# Mutational analysis of a nanobody interface

The target was a creatinase N-terminal domain-containing protein from Brachyspira aalborgi, possibly a single domain of it.

Target sequence: MLKITESKENKKFDYDNRIKRLRNLTKETILITKNENIFYLTGFKGTAGWLLIHNSKKYLLVDSRYFEQATKITHKTSVVLASNNYEGALFCIFILIEYF

Starting nanobody, numbered sequentially rather than by an antibody scheme: QVQLVESGGGLVQAGGSLRLSCAASRRDAIILSMAWFRQAPGKEREFVAKIRWYNGRTTYGDSVKGRFTISRDKGKNTVYLQMDSLKPEDTAVYYCAAQAFSRYYDGYLESTYWGQGTQVTVSS

Co-folded model of the target and the binder:
């Protein structure tokens, strides 16, 4: 069972507009792994994480070091505890959203 | 980019068997599922079988249930289609497909990748 926590609003930057601009460029499902891009889109500053963008939803996969912090600092992001198995967590997200 | 290479096609008598293989080349890619489709002359491409990569769950088209078996070897990034009790109506070009994230700049894009196909001909 995946642990997923939805983060609240964070107005430090206009993250909604940043996502909107990205979605105007592509509708494809994207997996972002570069820390700078994850920070730009979510506010998460950790050194490890995967950001899945599917339609308008953001799923931030992190390990236990960052899970609680990420839920507090990110803007309207589904924060997923991936532990040591990011591919397995990604797969479980796709099962949850009935992507297959 | 994910490149898919099919093999194992050929000519076989009705009632016989063939085993198709499709190897996926990975260059920093994450495979989500692999599948087989087929297309006979003058017909639309038809779903045959799919396997979810991580957990091995399978789905089959109605026309092949009970006769075909999809399987995978995660270590070799290869999907297989065991085709038994073959019928002349199974004659088609069989295509391997993969849903995968592949490298694109500083991230990954999910897309569907297709092989070039392998001919299967079932004679009476």
């Amino acid at each position: 069972m995946l642990k997923i926590t939805e983060s609240k609003e964070n107005k430090k930057f206009d993250y909604d507009n940043r996502i909107k601009r990205l979605r105007n460029l592509t509708k494809e499902t994207i997996l972002i792994t570069k820390n700078e891009n994850i920070f730009y889109l979510t506010g998460f500053k950790g050194t490890a994480g995967w950001l899945l963008i599917h339609n308008s939803k953001k799923y931030l996969l992190v390990d236990s070091r960052y899970f609680e912090q990420a839920t507090k600092i990110t803007h309207k992001t589904s924060v997923v505890l991936a532990s040591n198995n990011y591919e397995g967590a990604l797969f479980c997200i796709f099962i949850l959203i009935e992507y297959f | 980019q994910v490149q898919l290479v099919e093999s194992g096609g050929g000519l076989v008598q009705a009632g016989g068997s063939l085993r198709l293989s499709c190897a996926a080349s990975r260059r920093d890619a994450i495979i989500l599922s692999m599948a087989w489709f087929r297309q006979a002359p003058g017909k639309e491409r038809e779903f045959v079988a799919k396997i979810r990569w991580y957990n091995g769950r399978t789905t089959y088209g109605d026309s092949v249930k009970g006769r075909f078996t999809i399987s995978r070897d995660k270590g070799k990034n290869t999907v297989y289609l065991q085709m038994d009790s073959l019928k002349p109506e199974d004659t088609a070009v069989y295509y391997c497909a993969a849903q995968a994230f592949s490298r694109y700049y500083d991230g990954y894009l999910e897309s569907t990748y297709w092989g070039q196909g392998t001919q299967v001909t079932v004679s009476s």

All structures and outcomes below were predicted by computation, not measured in a laboratory.

## CDR3 and the CDR2 patch

The first trial combined Phe101Ala and Leu109Val in CDR3. Phe101 had nestled among target Thr29, Ile30, Leu31, Leu52, Leu90 and Phe94, while Leu109 lay against target Glu28 and Ile30. The variant ranked far worse than the starting nanobody, which remained the working design. No reliable binding mode emerged. Removing a ring from such hydrophobic surroundings probably left a cavity, although the two mutations were not separated.

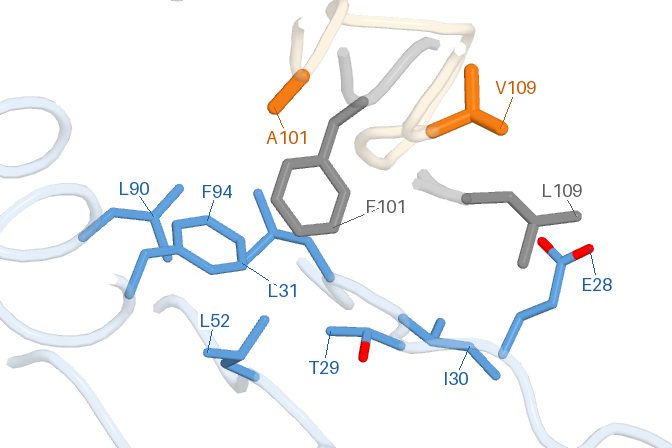
Phe101Ala and Leu109Val, with old side chains in gray, new ones in orange and target residues, including Glu28, Leu31 and Phe94, in blue. In every panel, a dashed line is a polar contact in that particular model; some don't hold up in repeat predictions, and the text doesn't count them.

In CDR2, Arg52Phe was paired with Tyr54Gln. Arg52 had contacted target Phe91, Ile95 and Phe100; Tyr54 had touched target Gly88 and Phe91 and hydrogen-bonded to Asn85. The predicted effect was positive, and both mutations entered the working design. Phe52 kept the contacts with target Phe91 and Phe100, and Gln54 kept Gly88 and Phe91 without the hydrogen bond. A neutral ring may suit this aromatic patch better than a charged arginine, but either mutation could have supplied the gain.

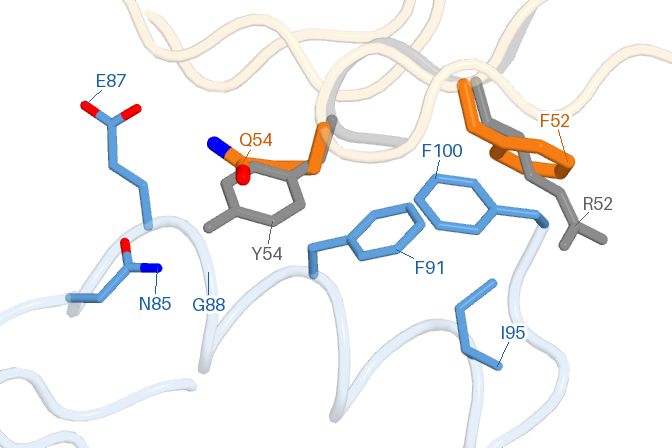
Arg52Phe and Tyr54Gln near target Asn85, Gly88, Phe91, Ile95 and Phe100.

Phe52Thr and Asp106Lys next replaced the ring beside target Phe91 and Phe100 and the aspartate that formed a salt bridge with target Lys34. The calculation strongly disfavored the pair, and the nanobody could not be placed with confidence. Threonine offers much less nonpolar surface, and a lysine might be repelled by target Lys34, so both were plausible causes.

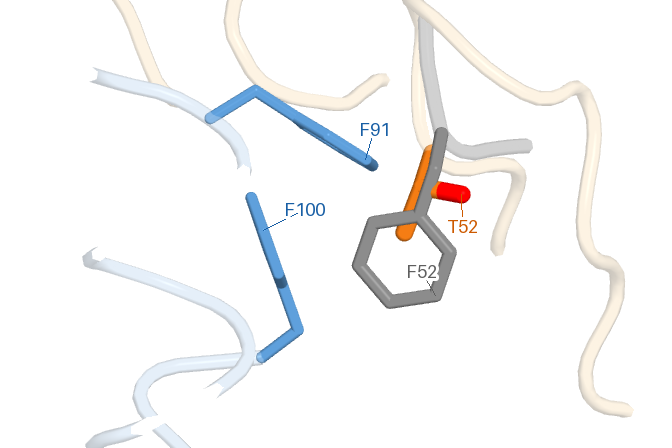
Phe52Thr beside target Phe91 and Phe100.

Gln54Tyr restored the original residue where glutamine had touched target Gly88 and Phe91, while Phe101Leu changed the ring in the target's hydrophobic cluster around Leu31, Leu52 and Phe94. This variant was inferior by the score. Tyr54 regained its hydrogen bond to target Asn85, but Leu101 reached only target Leu31, and binder Ile30 lost contact with target Glu87. Poorer packing at position 101 probably outweighed anything the tyrosine added.

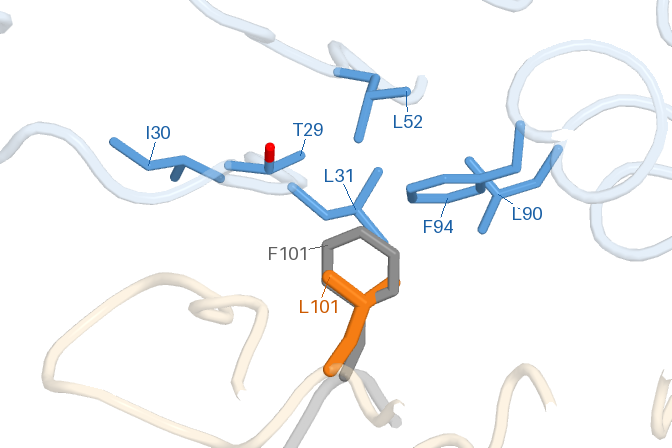
Phe101Leu among target Thr29, Ile30, Leu31, Leu52, Leu90 and Phe94.

## The target's aromatic patch and strand

Leu32Asp in CDR1 was tested with Tyr108Leu in CDR3. Leu32 had rested on target Phe94 and Phe100. Tyr108 had lain against target Leu31 and Thr33, with a main-chain hydrogen bond to Leu31. The mutations were predicted to destabilize the complex greatly, and no dependable arrangement was found. A carboxylate would be costly to bury against aromatic rings, and leucine may have covered the strand less well than tyrosine.

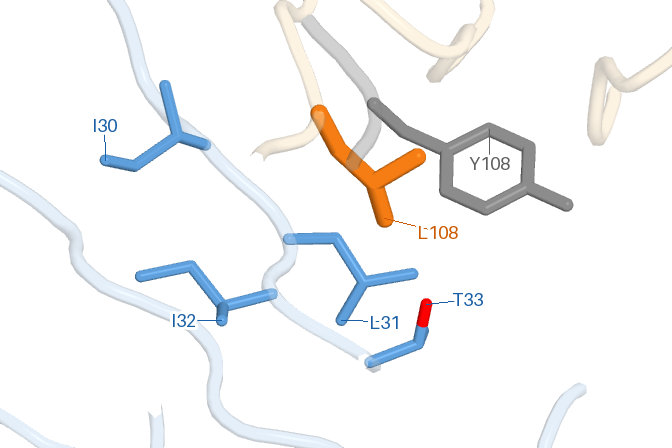
Tyr108Leu, overlaid on the working design's pose, with target Ile30, Leu31, Ile32 and Thr33.

The single mutation Asn55Leu altered a CDR2 residue that touched target Phe91. It ranked worse than the working design. Leu55 touched the same ring, so the contacts did not explain the result. An aromatic neighbor was evidently no guarantee that a more hydrophobic side chain would help.

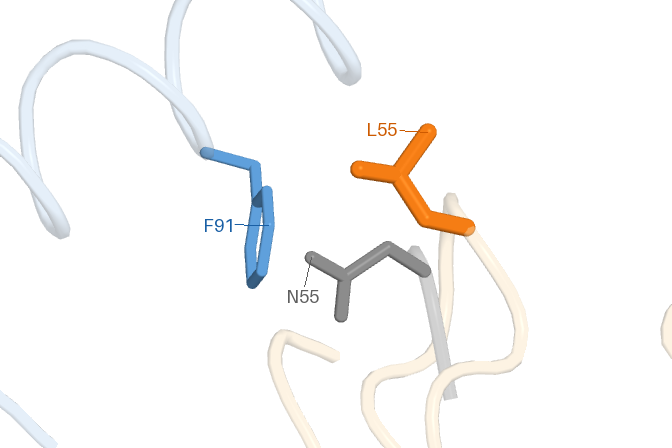
Asn55Leu next to target Phe91.

Gln54Phe and Phe101Trp enlarged two side chains, the first beside target Gly88 and Phe91 and the second within the hydrophobic cluster. The predicted effect was strongly negative. There was no trustworthy pose to inspect, but tryptophan may have been too bulky for the space that phenylalanine filled. A contribution from Phe54 could not be excluded.

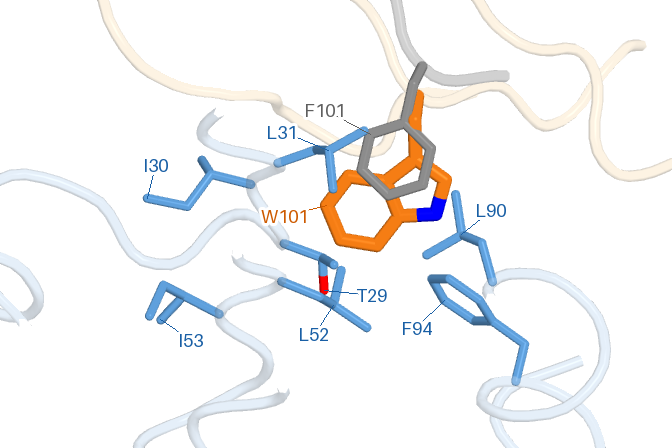
Phe101Trp, overlaid on the working design's pose, with target residues including Leu31, Leu52, Ile53, Leu90 and Phe94.

Gly107Phe added a side chain where the binder had only grazed target Leu31. The variant ranked far better and became the working design. The new ring lay against target Leu22, Ile30 and Ile32, which suggested that it covered nonpolar surface that glycine had left unused. Because the mutation was made alone, the gain could be assigned to it.

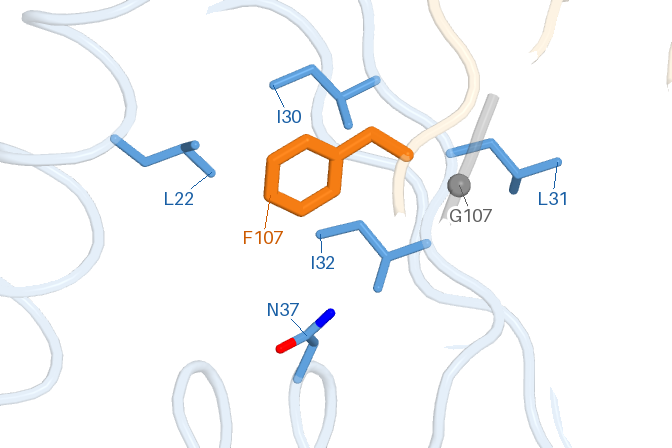
Gly107Phe with target Leu22, Ile30, Leu31, Ile32 and Asn37.

The next trial joined Gln54Asn to Tyr108Ile. Gln54 by then contacted target Glu87 as well as Gly88 and Phe91, and Tyr108 still lay over target Leu31 and Thr33. By the score, the result was far inferior to the working design, and its binding geometry was unresolved. The shorter amide may have lacked reach, or branched isoleucine may have been a poor substitute for a flat ring.

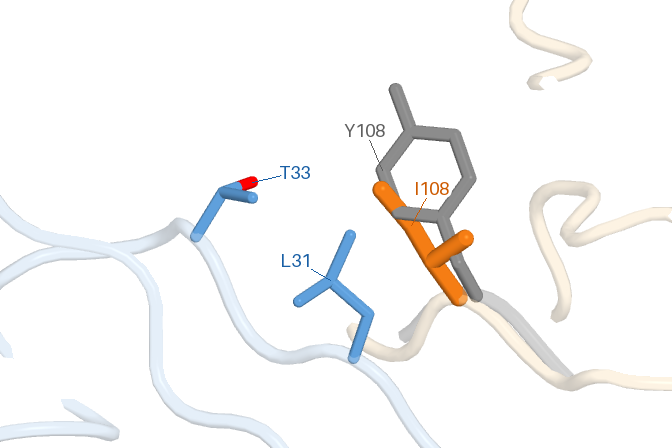
Tyr108Ile beside target Leu31 and Thr33.

## The CDR3 strand pairing

Tyr108Phe and Glu110Phe changed the residues whose backbones hydrogen-bonded to the target strand, at Leu31 and Thr29 respectively. Tyr108 had also touched target Thr33, and Glu110 had contacted and hydrogen-bonded to target Tyr99. The calculation favored the pair, and both were carried forward. The backbone bonds persisted, and Phe108 reproduced the tyrosine's contacts. Phe110 gave up the hydrogen bond to target Tyr99 but stayed against that ring and reached target Phe94, while binder Leu109 drew away from target Ile30. Added aromatic packing was a plausible reason, though neither mutation was tested alone.

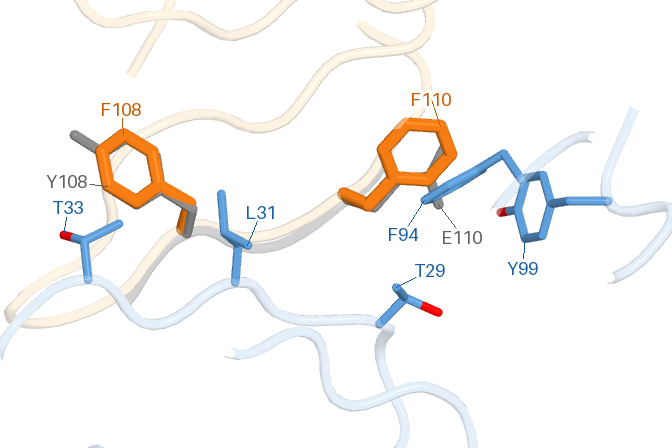
Tyr108Phe and Glu110Phe with target Thr29, Leu31, Thr33, Phe94 and Tyr99.

Leu32Met was then combined with Phe110Leu. Leu32 had touched target Phe94 and Phe100, and Phe110 had touched target Thr29, Phe94 and Tyr99. The combination was predicted to destabilize the complex. Met32 exchanged target Phe100 for Leu90 and Phe91, and Leu110 no longer reached target Tyr99. Despite some gains elsewhere, binder Gln54 lost target Glu87 and Gly88, and binder Phe101 lost target Ile30, so the cost may have been spread across the interface.

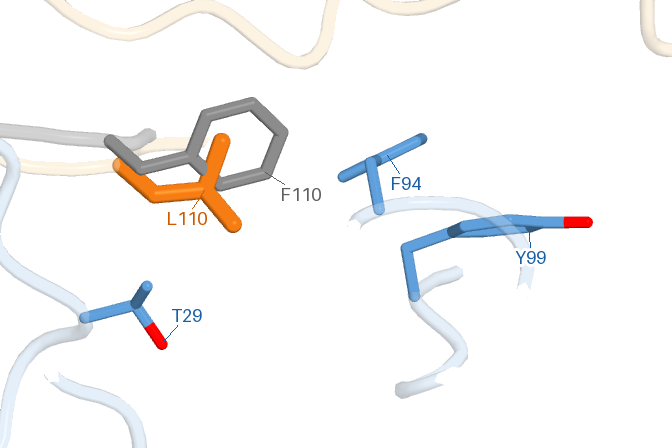
Phe110Leu near target Thr29, Phe94 and Tyr99.

Asp106Gly removed the salt-bridge partner of target Lys34, and Phe110Tyr added a hydroxyl to the ring beside target Phe94 and Tyr99. This variant ranked worse. The nanobody shifted on the target: Gly106 only brushed target Asn37, Tyr110 traded its aromatic neighbors for target Ile97, and binder Ile30 left target Trp50 and Glu87. Either the lost charge pair or the need to accommodate the hydroxyl could have driven the movement.

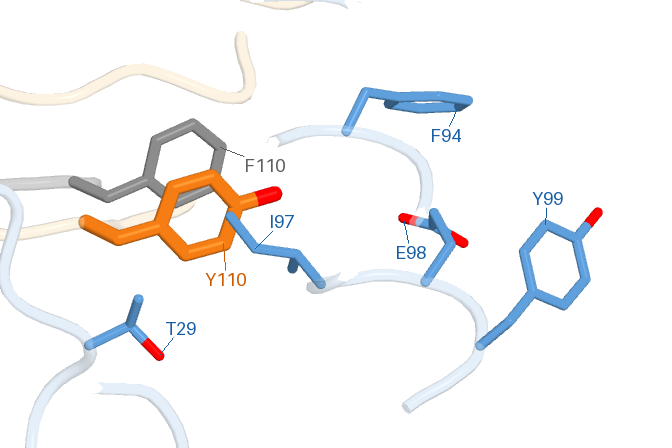
Phe110Tyr with target Thr29, Phe94, Ile97, Glu98 and Tyr99.

Phe108Tyr returned a hydroxyl to the ring on target Leu31 and Thr33, and Leu109Ile reshaped a side chain in only marginal contact with target Glu28, Thr29 and Ile30. The predicted effect was neutral, and the working design was kept. Tyr108 made the same contacts as phenylalanine, and Ile109 leaned on target Glu28. The two rings thus appeared interchangeable at position 108, which hinted that the earlier paired gain had come mainly from Glu110Phe.

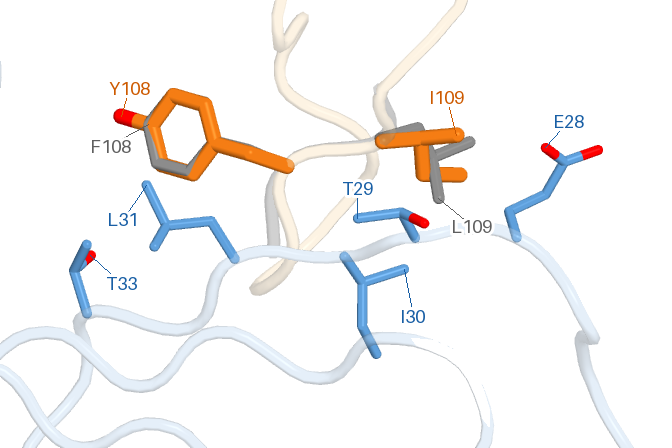
Phe108Tyr and Leu109Ile along target Glu28, Thr29, Ile30, Leu31 and Thr33.

## CDR1 and the CDR3 side chains

Ile30Ser and Phe110Asn introduced small polar residues at two binder sites. The isoleucine had contacted target Trp50 and Glu87, and the phenylalanine target Thr29, Phe94 and Tyr99. The pair was heavily disfavored by the calculation and yielded no credible placement. Losing nonpolar surface in CDR1 and CDR3 at once was a likely cause. Polarity at position 110 was not a full explanation, since glutamate had supported a defined interface there.

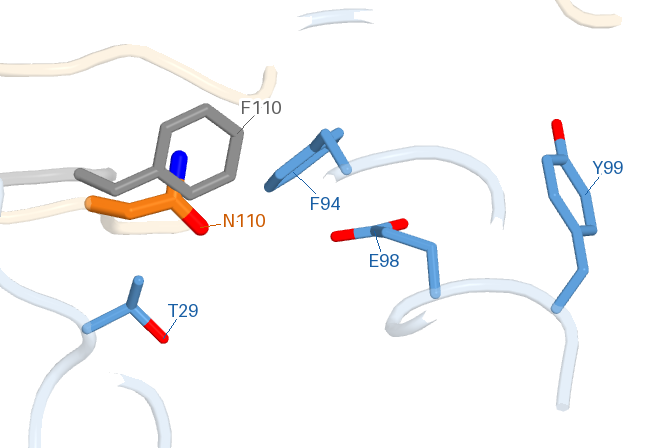
Phe110Asn near target Thr29, Phe94, Glu98 and Tyr99.

Leu32Tyr and Phe108Asn followed, altering the leucine on target Phe94 and Phe100 and the ring on target Leu31 and Thr33. Their predicted effect was negative. Tyr32 added contact with target Phe91 and a hydrogen bond to the backbone of target Tyr99, and binder Phe107 settled against target Leu22. Asn108 made an extra hydrogen bond to the backbone of target Leu31 but lost Thr33. The new bonds may not have repaid the loss of the ring, although Tyr32 could have carried its own cost.

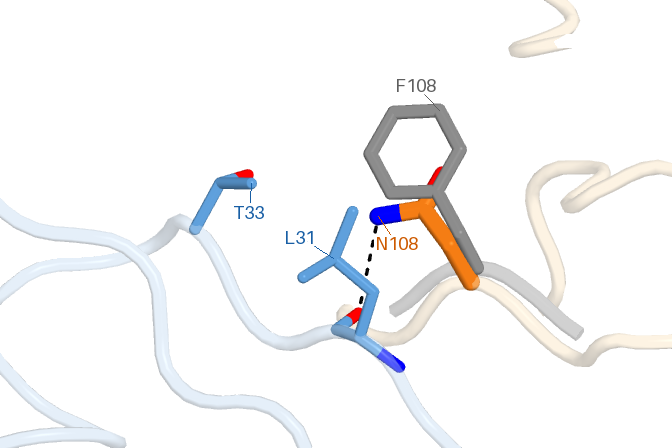
Phe108Asn beside target Leu31 and Thr33.

Phe107Leu and Phe108Val made adjacent aromatic residues aliphatic. In the working design, Phe107 by then only skimmed target Leu31 and Ile32, whereas Phe108 lay against target Leu31 and Thr33. The variant was inferior by the score. Leu107 made glancing contact with target Thr26 and Ile30, Val108 lost target Thr33, and the salt bridge from binder Asp106 to target Lys34 disappeared. The smaller side chains may have seated this stretch of CDR3 less well.

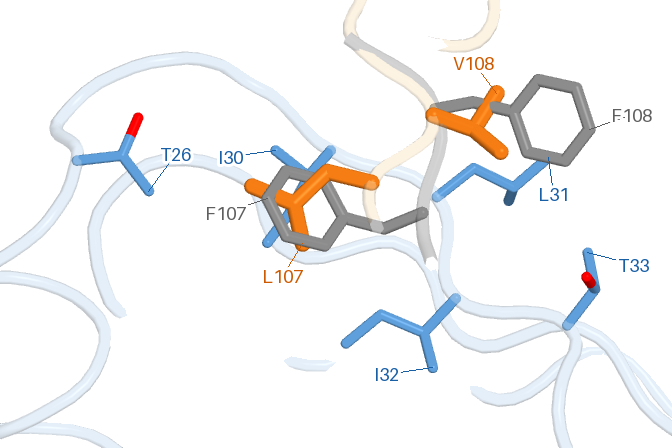
Phe107Leu and Phe108Val with target Thr26, Ile30, Leu31, Ile32 and Thr33.

Phe101Leu was then made alone, replacing the ring that contacted target Thr29, Ile30, Leu31, Leu52, Leu90 and Phe94. It was predicted to destabilize the complex severely. Leucine retained target Leu31, Leu90 and Phe94 but lost the rest. Hydrophobicity by itself was therefore insufficient, and the site appeared to need phenylalanine's size and flat shape, consistent with the earlier paired trials of alanine, leucine and tryptophan.

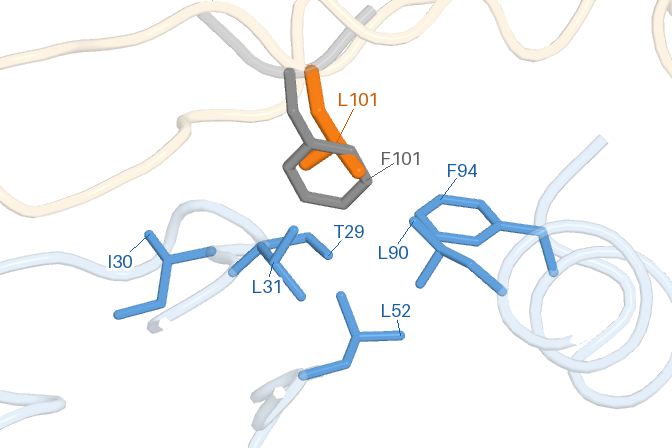
Phe101Leu with target Thr29, Ile30, Leu31, Leu52, Leu90 and Phe94.

Asp106Gln neutralized the partner of target Lys34, and Phe107Met replaced the ring that skimmed target Leu31 and Ile32. The variant ranked about level with the working design and was not adopted. Gln106 hydrogen-bonded to target Asn37, Met107 and binder Leu109 both met target Ile30, and binder Phe108 lost its packing against target Leu31. The salt bridge thus seemed replaceable, perhaps because the new contacts compensated for it.

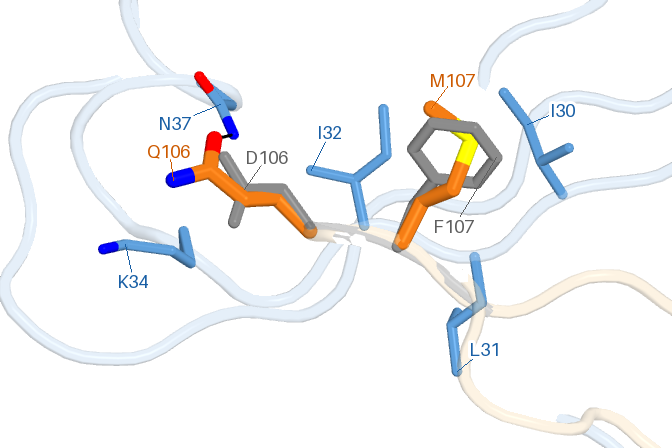
Asp106Gln and Phe107Met with target Ile30, Leu31, Ile32, Lys34 and Asn37.

Ile30Val shortened the CDR1 side chain that rested on target Trp50 and Glu87. The calculation neither favored nor disfavored it, and isoleucine stayed. Valine kept both contacts, and binder Gln54 gained a hydrogen bond to target Glu87. A slightly smaller branched side chain apparently served equally well.

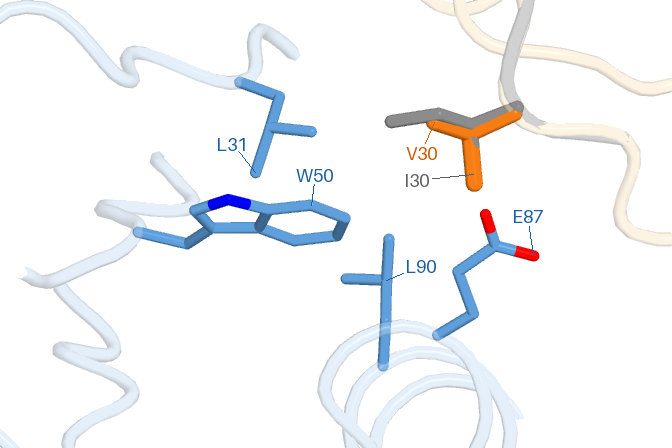
Binder Ile30Val near target Leu31, Trp50, Glu87 and Leu90.

## The whole interface

The best design overall carried Arg52Phe, Tyr54Gln, Gly107Phe, Tyr108Phe and Glu110Phe. It ranked far better than the starting nanobody, and its interface was predicted with confidence.

Final sequence: QVQLVESGGGLVQAGGSLRLSCAASRRDAIILSMAWFRQAPGKEREFVAKIFWQNGRTTYGDSVKGRFTISRDKGKNTVYLQMDSLKPEDTAVYYCAAQAFSRYYDFFLFSTYWGQGTQVTVSS

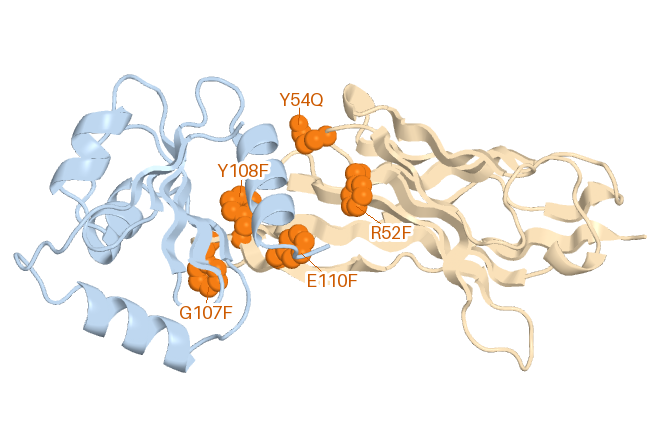
The final complex, with the target in pale blue, the binder in pale orange and side chains that differ from the start as orange spheres.

The predictions favored a binder whose CDR3 paired with the target backbone at Thr29 and Leu31 and covered the surrounding nonpolar surface with aromatic rings. Phenylalanine at binder position 101 was the clearest requirement. Position 108 fared best with phenylalanine or tyrosine, and position 110 with phenylalanine against target Phe94 and Tyr99, although that evidence came from paired mutations. Position 107 benefited greatly from a large hydrophobic side chain, even though the light contact of Phe107 in the final model did not account for the size of the gain.

Outside CDR3, the preferred binder had isoleucine or valine at position 30 against target Trp50, with Leu32 and Phe52 on the patch formed by target Phe91, Phe94 and Phe100. Polar residues also had a place: binder Gln54 and Asn55 beside target Phe91, and Asp106 opposite target Lys34, with glutamine tolerated there alongside Met107. The predictions argued against replacing binder Phe101 or putting leucine at position 55. With less certainty about individual causes, they also disfavored removing the rings at binder positions 52, 108 and 110, placing a negative charge at 32, or reversing the charge at 106.